The target is a bacterial NAD-dependent epimerase/dehydratase family protein: MSRILVTGATGKLGKTVIETLLKKMPANQIVALVRDEAKAADFKAKGVDIRFGDYDDRSSLDRAMQGAEKVLLISGGNAKNGLEQHQNVVDAAKQAGVKCMAYTSRCLKDRNTLGL

The starting binder is an antibody Fv: VH: EVQLQESGPSLVKPSQTLSLTCSVTGDSITRNYWSWIRKFPGNKLEYMGYIYHNGNTYYHPSLKSRISITRDTSKNQYYLQLNSVTTEDTATYYCARNKAYYWGQGTSVTVSS VL: DIVLTQSPATLSVTPGDSVSLSCRASQSIDDYLHWYQQKSHESPRLLIKYASNLESGIPSRFSGSGSGTDFTLSINSVETEDFGMYFCQQSYDKPLTFGGGTKLEIK

In silico complex, binder last:
Amino acid sequence: MSRILVTGATGKLGKTVIETLLKKMPANQIVALVRDEAKAADFKAKGVDIRFGDYDDRSSLDRAMQGAEKVLLISGGNAKNGLEQHQNVVDAAKQAGVKCMAYTSRCLKDRNTLGL
Amino acid sequence: EVQLQESGPSLVKPSQTLSLTCSVTGDSITRNYWSWIRKFPGNKLEYMGYIYHNGNTYYHPSLKSRISITRDTSKNQYYLQLNSVTTEDTATYYCARNKAYYWGQGTSVTVSS
Amino acid sequence: DIVLTQSPATLSVTPGDSVSLSCRASQSIDDYLHWYQQKSHESPRLLIKYASNLESGIPSRFSGSGSGTDFTLSINSVETEDFGMYFCQQSYDKPLTFGGGTKLEIK
């Protein structure tokens, strides 16, 4: 029973990723990490597990990571401190025992965010 | 519930060092961001800096030469030290969690001879 | 540094009025804009995160909108407990900065 958590789930790329996952696996195995749960109502109606996460609130990320085995980190933030935010996600995933992480980014030089 | 409480002197003389303590209950300072923010007379707010859970710090560039934020994880406290104060450092000082989300009660500090 | 300009500086209203408070950023900050309320003799209280995300425990008469440079805090049917100062704050880039505030006062 692999549960996949997808970050940036209400962004354009994140929505496309979740829509693609829904064609390939049961909705209850997909966790959508969002900053605003109201924007994910369509995915919730389809049975996707909607969880709140704020990259500047480590405790919110720790709660959201519970039960996740895989994390897909979608680089969706445009903030200039985005590397620090990605590190927060990686740290929360490690503490929760996530077994596998993948990410999308503009550039492969951000490989340090894969430090599982 | 998380509570943050500032403590320290209410009056400091110019050229001295201002030292404040933030005591945290209900959460561990080894998680998230722990900040100092001040409010000047006239309602101007300034974000002074933070200590992150890994011990790394960030300081506002205008304060970098005279500010220090440290912690004592065994006491669940973190500290502000501001060197060489002037009357322009008179403000209400707040500690805050998650950068600027959740604030303590604030402590008023006057710098005066 | 990213400058946040709040307007108006003071807004005088009668309880029951609906109001909008403006925050304008000197450059695009996407949705990295947060709103706070500070009543007399109290600490700032977080109302809205990321332009439009209502903080848990905040009444639904508060809402936020905007992206990029122009942001609005709206209060539908102001209540007597709503009077006080309102600040916007950006977390897009360091140094983190606050707006100059809007005072909401009884007419």
């Amino acid at each position: 029973m692999s549960r996949i958590l997808v970050t940036g789930a209400t962004g354009k790329l994140g929505k496309t990723v979740i829509e693609t996952l829904l064609k390939k696996m049961p909705a209850n195995q997909i966790v959508a990490l969002v900053r605003d749960e109201a924007k994910a109502a369509d995915f919730k109606a389809k049975g996707v597990d909607i969880r709140f996460g704020d990259y500047d609130d480590r405790s919110s990320l720790d709660r959201a990571m519970q039960g996740a085995e895989k994390v897909l980190l979608i680089s969706g933030g445009n903030a200039k401190n985005g590397l620090e935010q990605h590190q927060n996600v990686v740290d929360a995933a490690k503490q929760a025992g996530v077994k596998c992480m993948a990410y999308t980014s503009r550039c492969l030089k951000d490989r340090n965010t894969l430090g599982l | 519930e998380v509570q943050l409480q500032e403590s320290g002197p209410s009056l400091v003389k110019p050229s001295q060092t201002l030292s404040l303590t933030c005591s945290v209950t209900g959460d561990s300072i080894t998680r998230n961001y722990w900040s100092w923010i001040r409010k000047f007379p006239g309602n101007k707010l300034e974000y002074m800096g933070y200590i992150y859970h890994n011990g790394n710090t960030y300081y506002h560039p205008s304060l970098k030469s005279r500010i220090s934020i440290t912690r004592d994880t065994s006491k669940n406290q973190y500290y502000l030290q501001l060197n060489s104060v002037t009357t322009e450092d008179t403000a209400t000082y707040y500690c805050a969690r998650n950068k600027a989300y959740y604030w303590g009660q604030g402590t008023s500090v006057t710098v005066s001879s | 540094d990213i400058v946040l300009t709040q307007s108006p500086a003071t807004l005088s209203v009668t309880p029951g009025d609906s109001v909008s408070l403006s925050c304008r950023a000197s450059q695009s900050i996407d949705d990295y804009l947060h709103w706070y309320q500070q009543k007399s003799h109290e600490s700032p209280r977080l109302l809205i995160k990321y332009a439009s995300n209502l903080e848990s425990g905040i009444p639904s008469r508060f809402s936020g909108s905007g992206s990029g440079t122009d942001f609005t805090l709206s209060i539908n049917s102001v209540e007597t407990e709503d009077f006080g100062m309102y600040f916007c704050q950006q977390s897009y880039d360091k140094p983190l900065t606050f707006g100059g505030g809007t005072k909401l006062e009884i007419k």

The site spans target loops at Arg35–Asp36, Asp54–Asp57 and Gly77–Asn81, the strand residue Phe52, and helix residues including Glu37, Glu84 and Asn88. Binder residues carry H: or L: for the heavy or light chain, each numbered sequentially, while target residues have no prefix. Every structure and binding change here is a computed prediction, not an observation. Each round edits the incumbent, the best design so far.

In CDR-L2, L:Asn53 hydrogen-bonds to the Arg35 backbone and rests on Asp36. What is your opinion: does L:N53R push predicted affinity up or down?

Result: Up, and this becomes the incumbent. Arginine lies against Asp36 and Phe52 and forms a salt bridge with Glu37. Its length and positive charge probably suit this acidic patch.

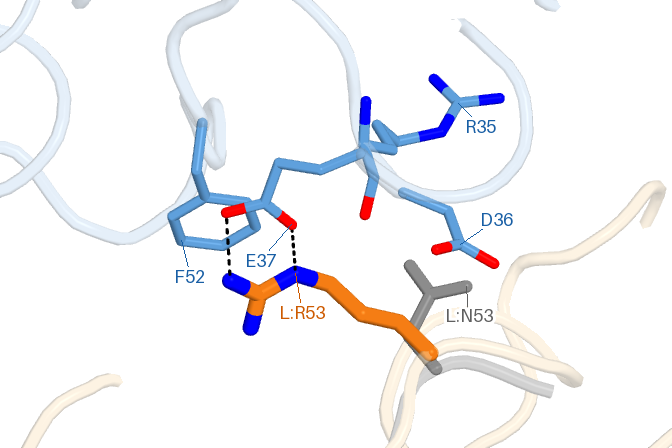
L:N53R beside Arg35, Asp36, Glu37 and Phe52, with the old side chain gray, the new one orange and target residues blue. Dashes in these pictures mark polar contacts in a single prediction; the text goes by what most predictions agree on, which may be fewer bonds.

H:Tyr33 sits against Asp56 and hydrogen-bonds to Glu84 and Asn88, H:Tyr50 bonds to Glu84, and L:Asp31 pairs with Arg35. Would H:Y33D, H:Y50F and L:D31G help or hurt the modelled interaction?

Result: Hurt, so the incumbent stays. Aspartate puts a negative charge near Asp56, phenylalanine only grazes Glu84, and glycine loses the salt bridge. Any of these could contribute.

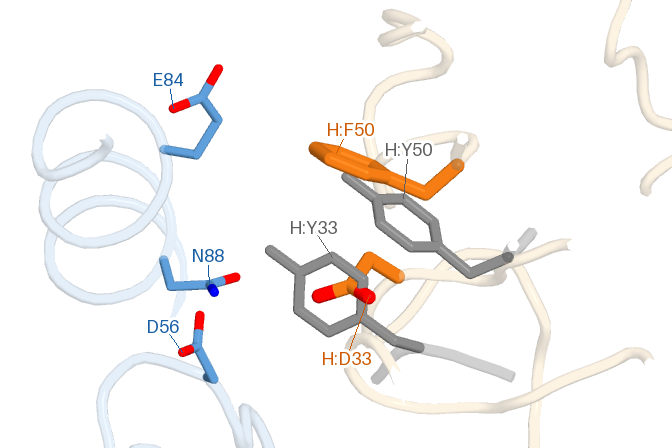
H:Y33D and H:Y50F with Asp56, Glu84 and Asn88.

H:Lys99 in CDR-H3 bridges Asp56 and Glu84, H:Tyr50 also binds Glu84, and L:Arg53 pairs with Glu37. Is combining H:Y50Q, H:K99N and L:R53S harmful or helpful?

Result: Very harmful to predicted binding, and we discard it. No reliable pose emerges, plausibly because positive charges facing acidic residues are gone.

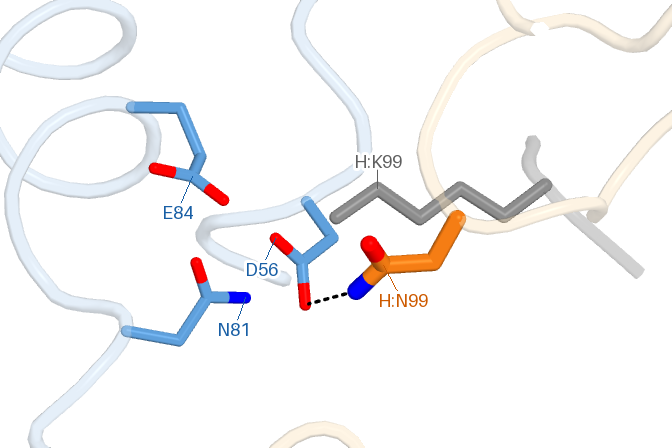
H:K99N with Asp56, Asn81 and Glu84.

Now leave H:Tyr50 alone and replace only those basic residues. Do H:K99H and L:R53M move predicted affinity up or down?

Result: Far down, and the incumbent holds. Again the complex cannot be modelled confidently. Methionine is neutral and histidine mostly so, suggesting that bulk cannot replace charge at one or both positions.

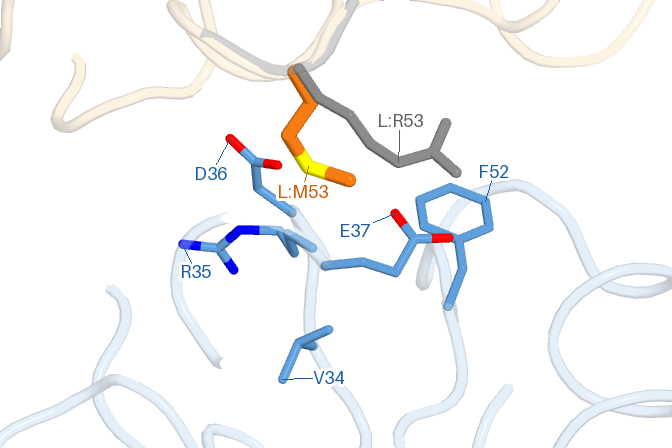
L:R53M, overlaid on the incumbent's pose, near Val34 through Glu37 and Phe52.

In CDR-H1, H:Asn32 bonds to the Arg58 backbone, while H:Tyr33 and CDR-H2's H:Tyr50 share Glu84. Would H:N32S, H:Y33R and H:Y50P help or hurt?

Result: They hurt predicted binding badly and are dropped. With no dependable pose, we can only suspect the lost tyrosine contacts or proline's constraint on the backbone.

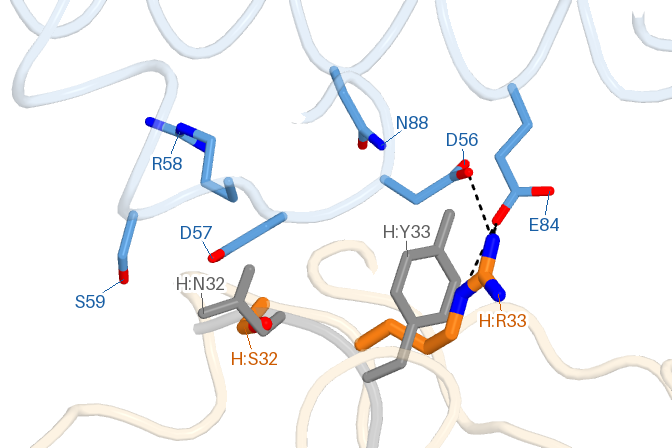
H:Y33R and H:N32S with Asp56 through Ser59, Glu84 and Asn88.

H:Tyr52 leans on Glu84, H:Asn98 hydrogen-bonds to Asp57 and the Asp56 backbone, and L:Lys94 in CDR-L3 pairs with Glu84. Is the set H:Y52F, H:N98I and L:K94Y harmful or helpful?

Result: Helpful, the prediction says, and all three are kept. Phenylalanine covers Glu84 and Asn88, isoleucine covers Asp56 and Asp57, and tyrosine meets Asn81. Added packing may outweigh lost polar contacts, which include those of H:Tyr33 and H:Lys99 with Glu84.

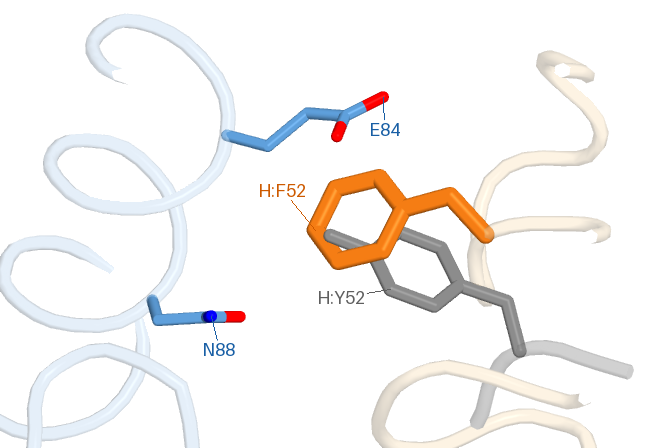
H:Y52F with Glu84 and Asn88.

In CDR-L2, L:Tyr50 lies on Arg35 and hydrogen-bonds to Asp54, while L:Ser52 bonds to Asp36. Which way would you expect L:Y50F and L:S52R to push affinity?

Result: Up in the prediction, giving a new incumbent. Phenylalanine gives up the hydrogen bond but adds packing with Phe52, and arginine makes a salt bridge to Asp36. Either could explain the gain.

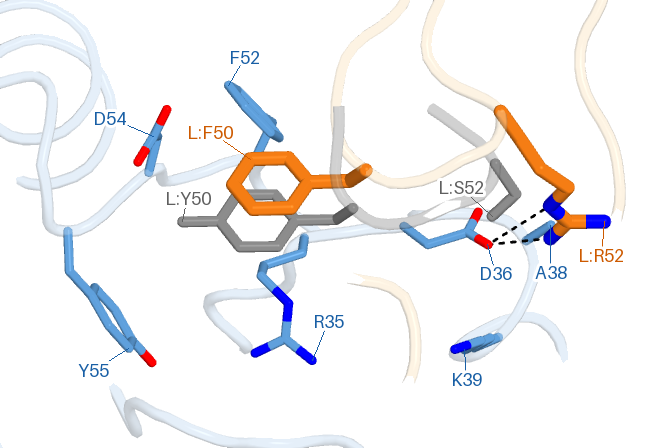
L:Y50F and L:S52R with Arg35, Asp36, Phe52 and Asp54.

H:Ile98 covers Asp56 and Asp57, L:Asp31 now pairs with Arg35 and Lys39, and L:Tyr92 rests on Asn78. Would H:I98V, L:D31E and L:Y92R help or hurt?

Result: Predicted binding suffers greatly, so none is retained. No trustworthy pose shows why. Two edits are conservative, but arginine near Lys80 might be repelled.

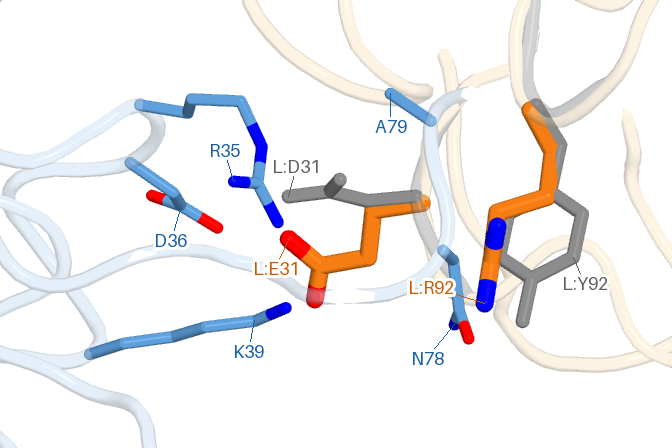
L:Y92R and L:D31E, overlaid on the incumbent's pose, near Arg35, Lys39, Asn78 and Ala79.

H:Tyr33 contacts Asp56 and Glu84, CDR-L1's L:Tyr32 holds Arg35, L:Arg53 pairs with Glu37, and L:Asp93 brushes Lys80. Are H:Y33P, L:Y32N, L:R53N and L:D93S together harmful or helpful?

Result: Strongly harmful to modelled binding, and the incumbent remains. Both tyrosine replacements scarcely reach the target, and serine makes no lasting contact. L:Asn53 returns to the Arg35 backbone, surrendering the Glu37 bridge that probably helped in round one.

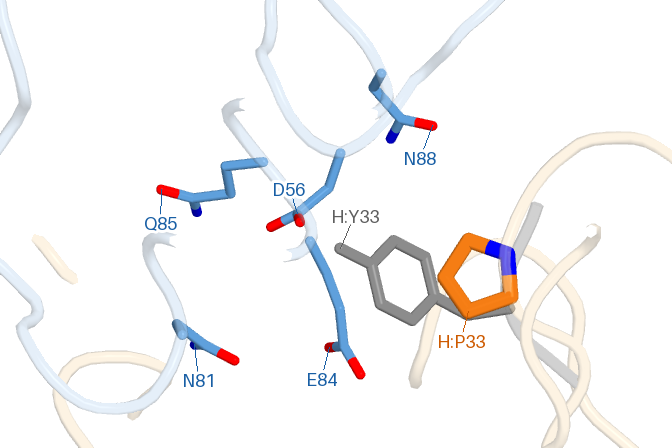
H:Y33P with Asp56, Glu84 and Asn88.

The framework residue L:Lys49 skims Phe52, Asp54 and Asp57, while L:Tyr94 lies against Lys80 and bonds to Asn81. Do you think L:K49T and L:Y94H send predicted affinity up or down?

Result: Down, so both are set aside. Threonine loses touch with the target, and histidine keeps Asn81 but not Lys80. Lost packing, or less positive charge near the aspartates, may be responsible.

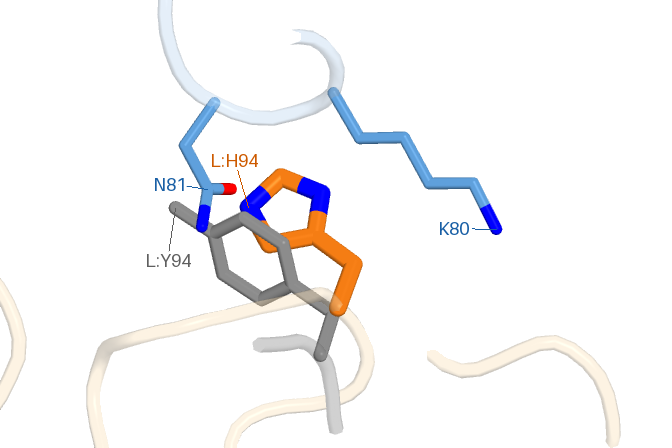
L:Y94H with Lys80 and Asn81.

H:Phe52 rests on Glu84, Gln87 and Asn88, and L:Phe50 on Arg35, Phe52 and Asp54. L:Tyr92 touches Asn78, and L:Asp93 grazes Lys80. Would H:F52N, L:F50L, L:Y92D and L:D93A help or hurt?

Result: They help predicted binding, and this is our new incumbent. Asparagine makes no stable contact, while leucine keeps the ring's partners. L:Asp92 grips Lys80 through a salt bridge and a backbone hydrogen bond, with L:Ala93 packed alongside. That fit to Lys80 is a plausible cause, though no edit is tested alone.

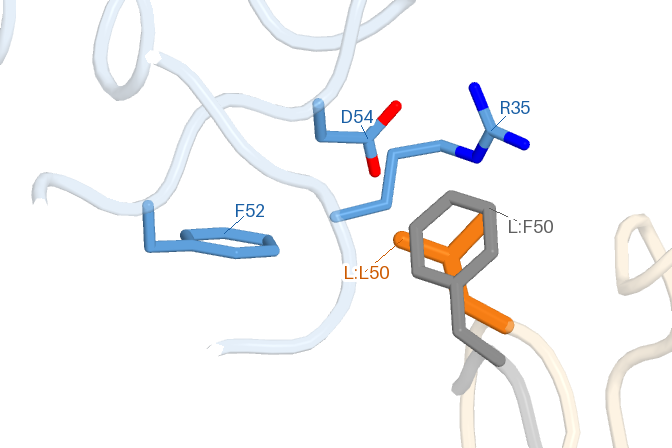
L:F50L with Arg35, Phe52 and Asp54.

H:Tyr33 bonds to Glu84 and Asn88, and H:Asn54 to Asp91. L:Tyr32 engages Arg35, Asn78, Ala79 and Gln85, while L:Lys49 still skims the surface. Is making H:Y33I, H:N54E, L:Y32G and L:K49T harmful or helpful?

Result: Severely harmful, by prediction, and we keep the incumbent. Isoleucine only packs against Glu84, glutamate leaves Asp91, glycine hardly meets Arg35, and threonine falls out of contact. Losing the tyrosines' hydrogen bonds and broad rings probably matters.

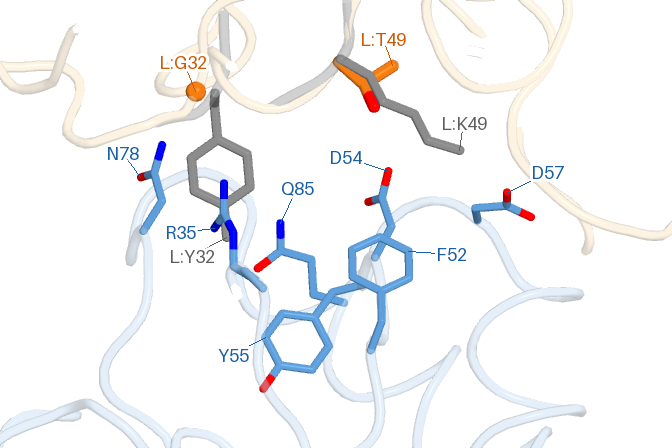
L:Y32G and L:K49T with Arg35, Phe52, Asp54, Asn78 and Gln85.

H:Ile98 lies across Asp56 and Asp57. In your view, does restoring asparagine with H:I98N raise or lower predicted affinity?

Result: It lowers it, so isoleucine stays. Asparagine regains a hydrogen bond to Asp57, but both it and H:Tyr33 lose packing on Asp56. Covering the loop seems worth more than that bond, even among acidic residues.

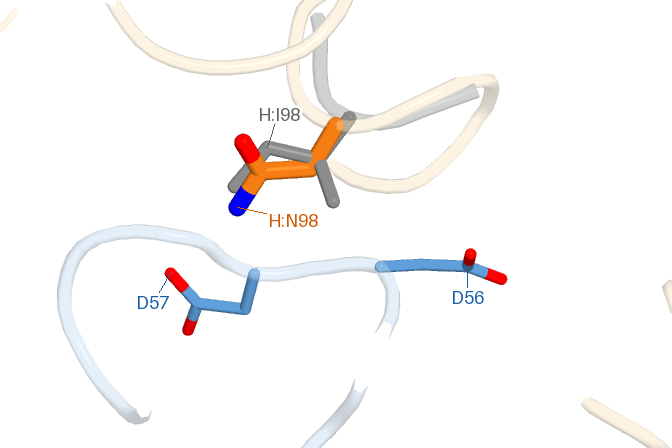
H:I98N with Asp56 and Asp57.

L:Tyr32 hydrogen-bonds to Arg35, Gln85 and the Ala79 backbone, and also lies against Asn78. Would L:Y32Q alone help or hurt?

Result: It hurts the computed interaction and is rejected. Glutamine only brushes Arg35, Asp56 and Gln85. Polarity apparently cannot substitute for a rigid ring that fills the space and positions a hydroxyl.

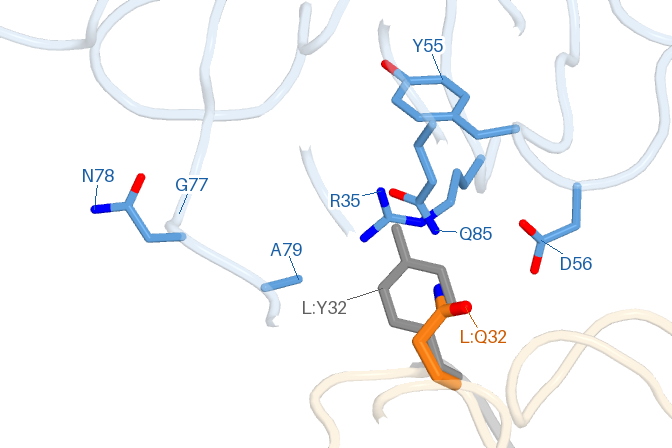
L:Y32Q with Arg35, Asp56, Asn78, Ala79 and Gln85.

H:Tyr101 bonds to Asp54, L:Asp30 and L:Asp31 pair with Arg35, and L:Arg52 pairs with Asp36 near the like-charged Lys39. Is the combination H:Y101M, L:D30T, L:D31F and L:R52W harmful or helpful?

Result: Very harmful in the prediction, leaving the incumbent in place. The pose shifts, and none of the new residues holds a contact. The lost salt bridges probably helped locate the binder.

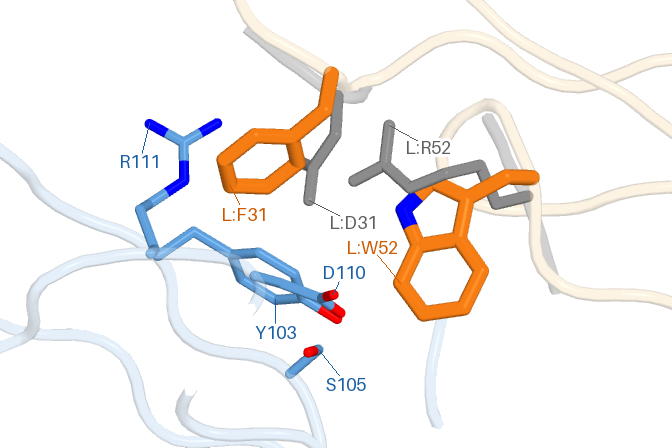
L:D31F and L:R52W, with the old binder overlaid on the new pose, near Tyr103, Ser105, Asp110 and Arg111.

The best design overall comes from round eleven, with a confidently modelled interface and far better predicted binding than the start. It carries H:Y52N, H:N98I, L:Y50L, L:S52R, L:N53R, L:Y92D, L:D93A and L:K94Y: VH: EVQLQESGPSLVKPSQTLSLTCSVTGDSITRNYWSWIRKFPGNKLEYMGYINHNGNTYYHPSLKSRISITRDTSKNQYYLQLNSVTTEDTATYYCARIKAYYWGQGTSVTVSS VL: DIVLTQSPATLSVTPGDSVSLSCRASQSIDDYLHWYQQKSHESPRLLIKLARRLESGIPSRFSGSGSGTDFTLSINSVETEDFGMYFCQQSDAYPLTFGGGTKLEIK

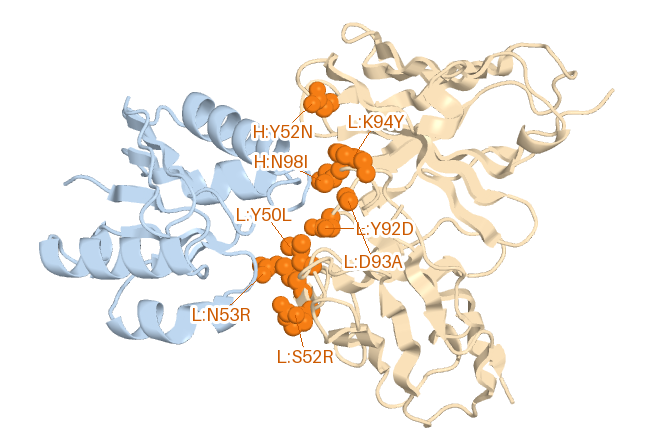
The whole final complex, target pale blue and binder pale orange, with side chains that differ from the start as orange spheres.

So what does this target want? Single edits give the clearest evidence: the predictions favor L:Arg53 reaching Glu37, nonpolar H:Ile98 over Asp56 and Asp57, and L:Tyr32 spanning Arg35, Ala79 and Gln85.

Less directly, they favor matched charges: H:Lys99 between Asp56 and Glu84, L:Arg52 at Asp36, L:Asp30 and L:Asp31 at Arg35, and L:Asp92 at Lys80. They also favor tyrosines at H:33, H:101 and L:94, and a hydrophobic side chain at L:50. Designs tend to fare worse in prediction when they neutralize those charges, put an acid beside Asp56, or trade away the tyrosines at H:33 and L:32.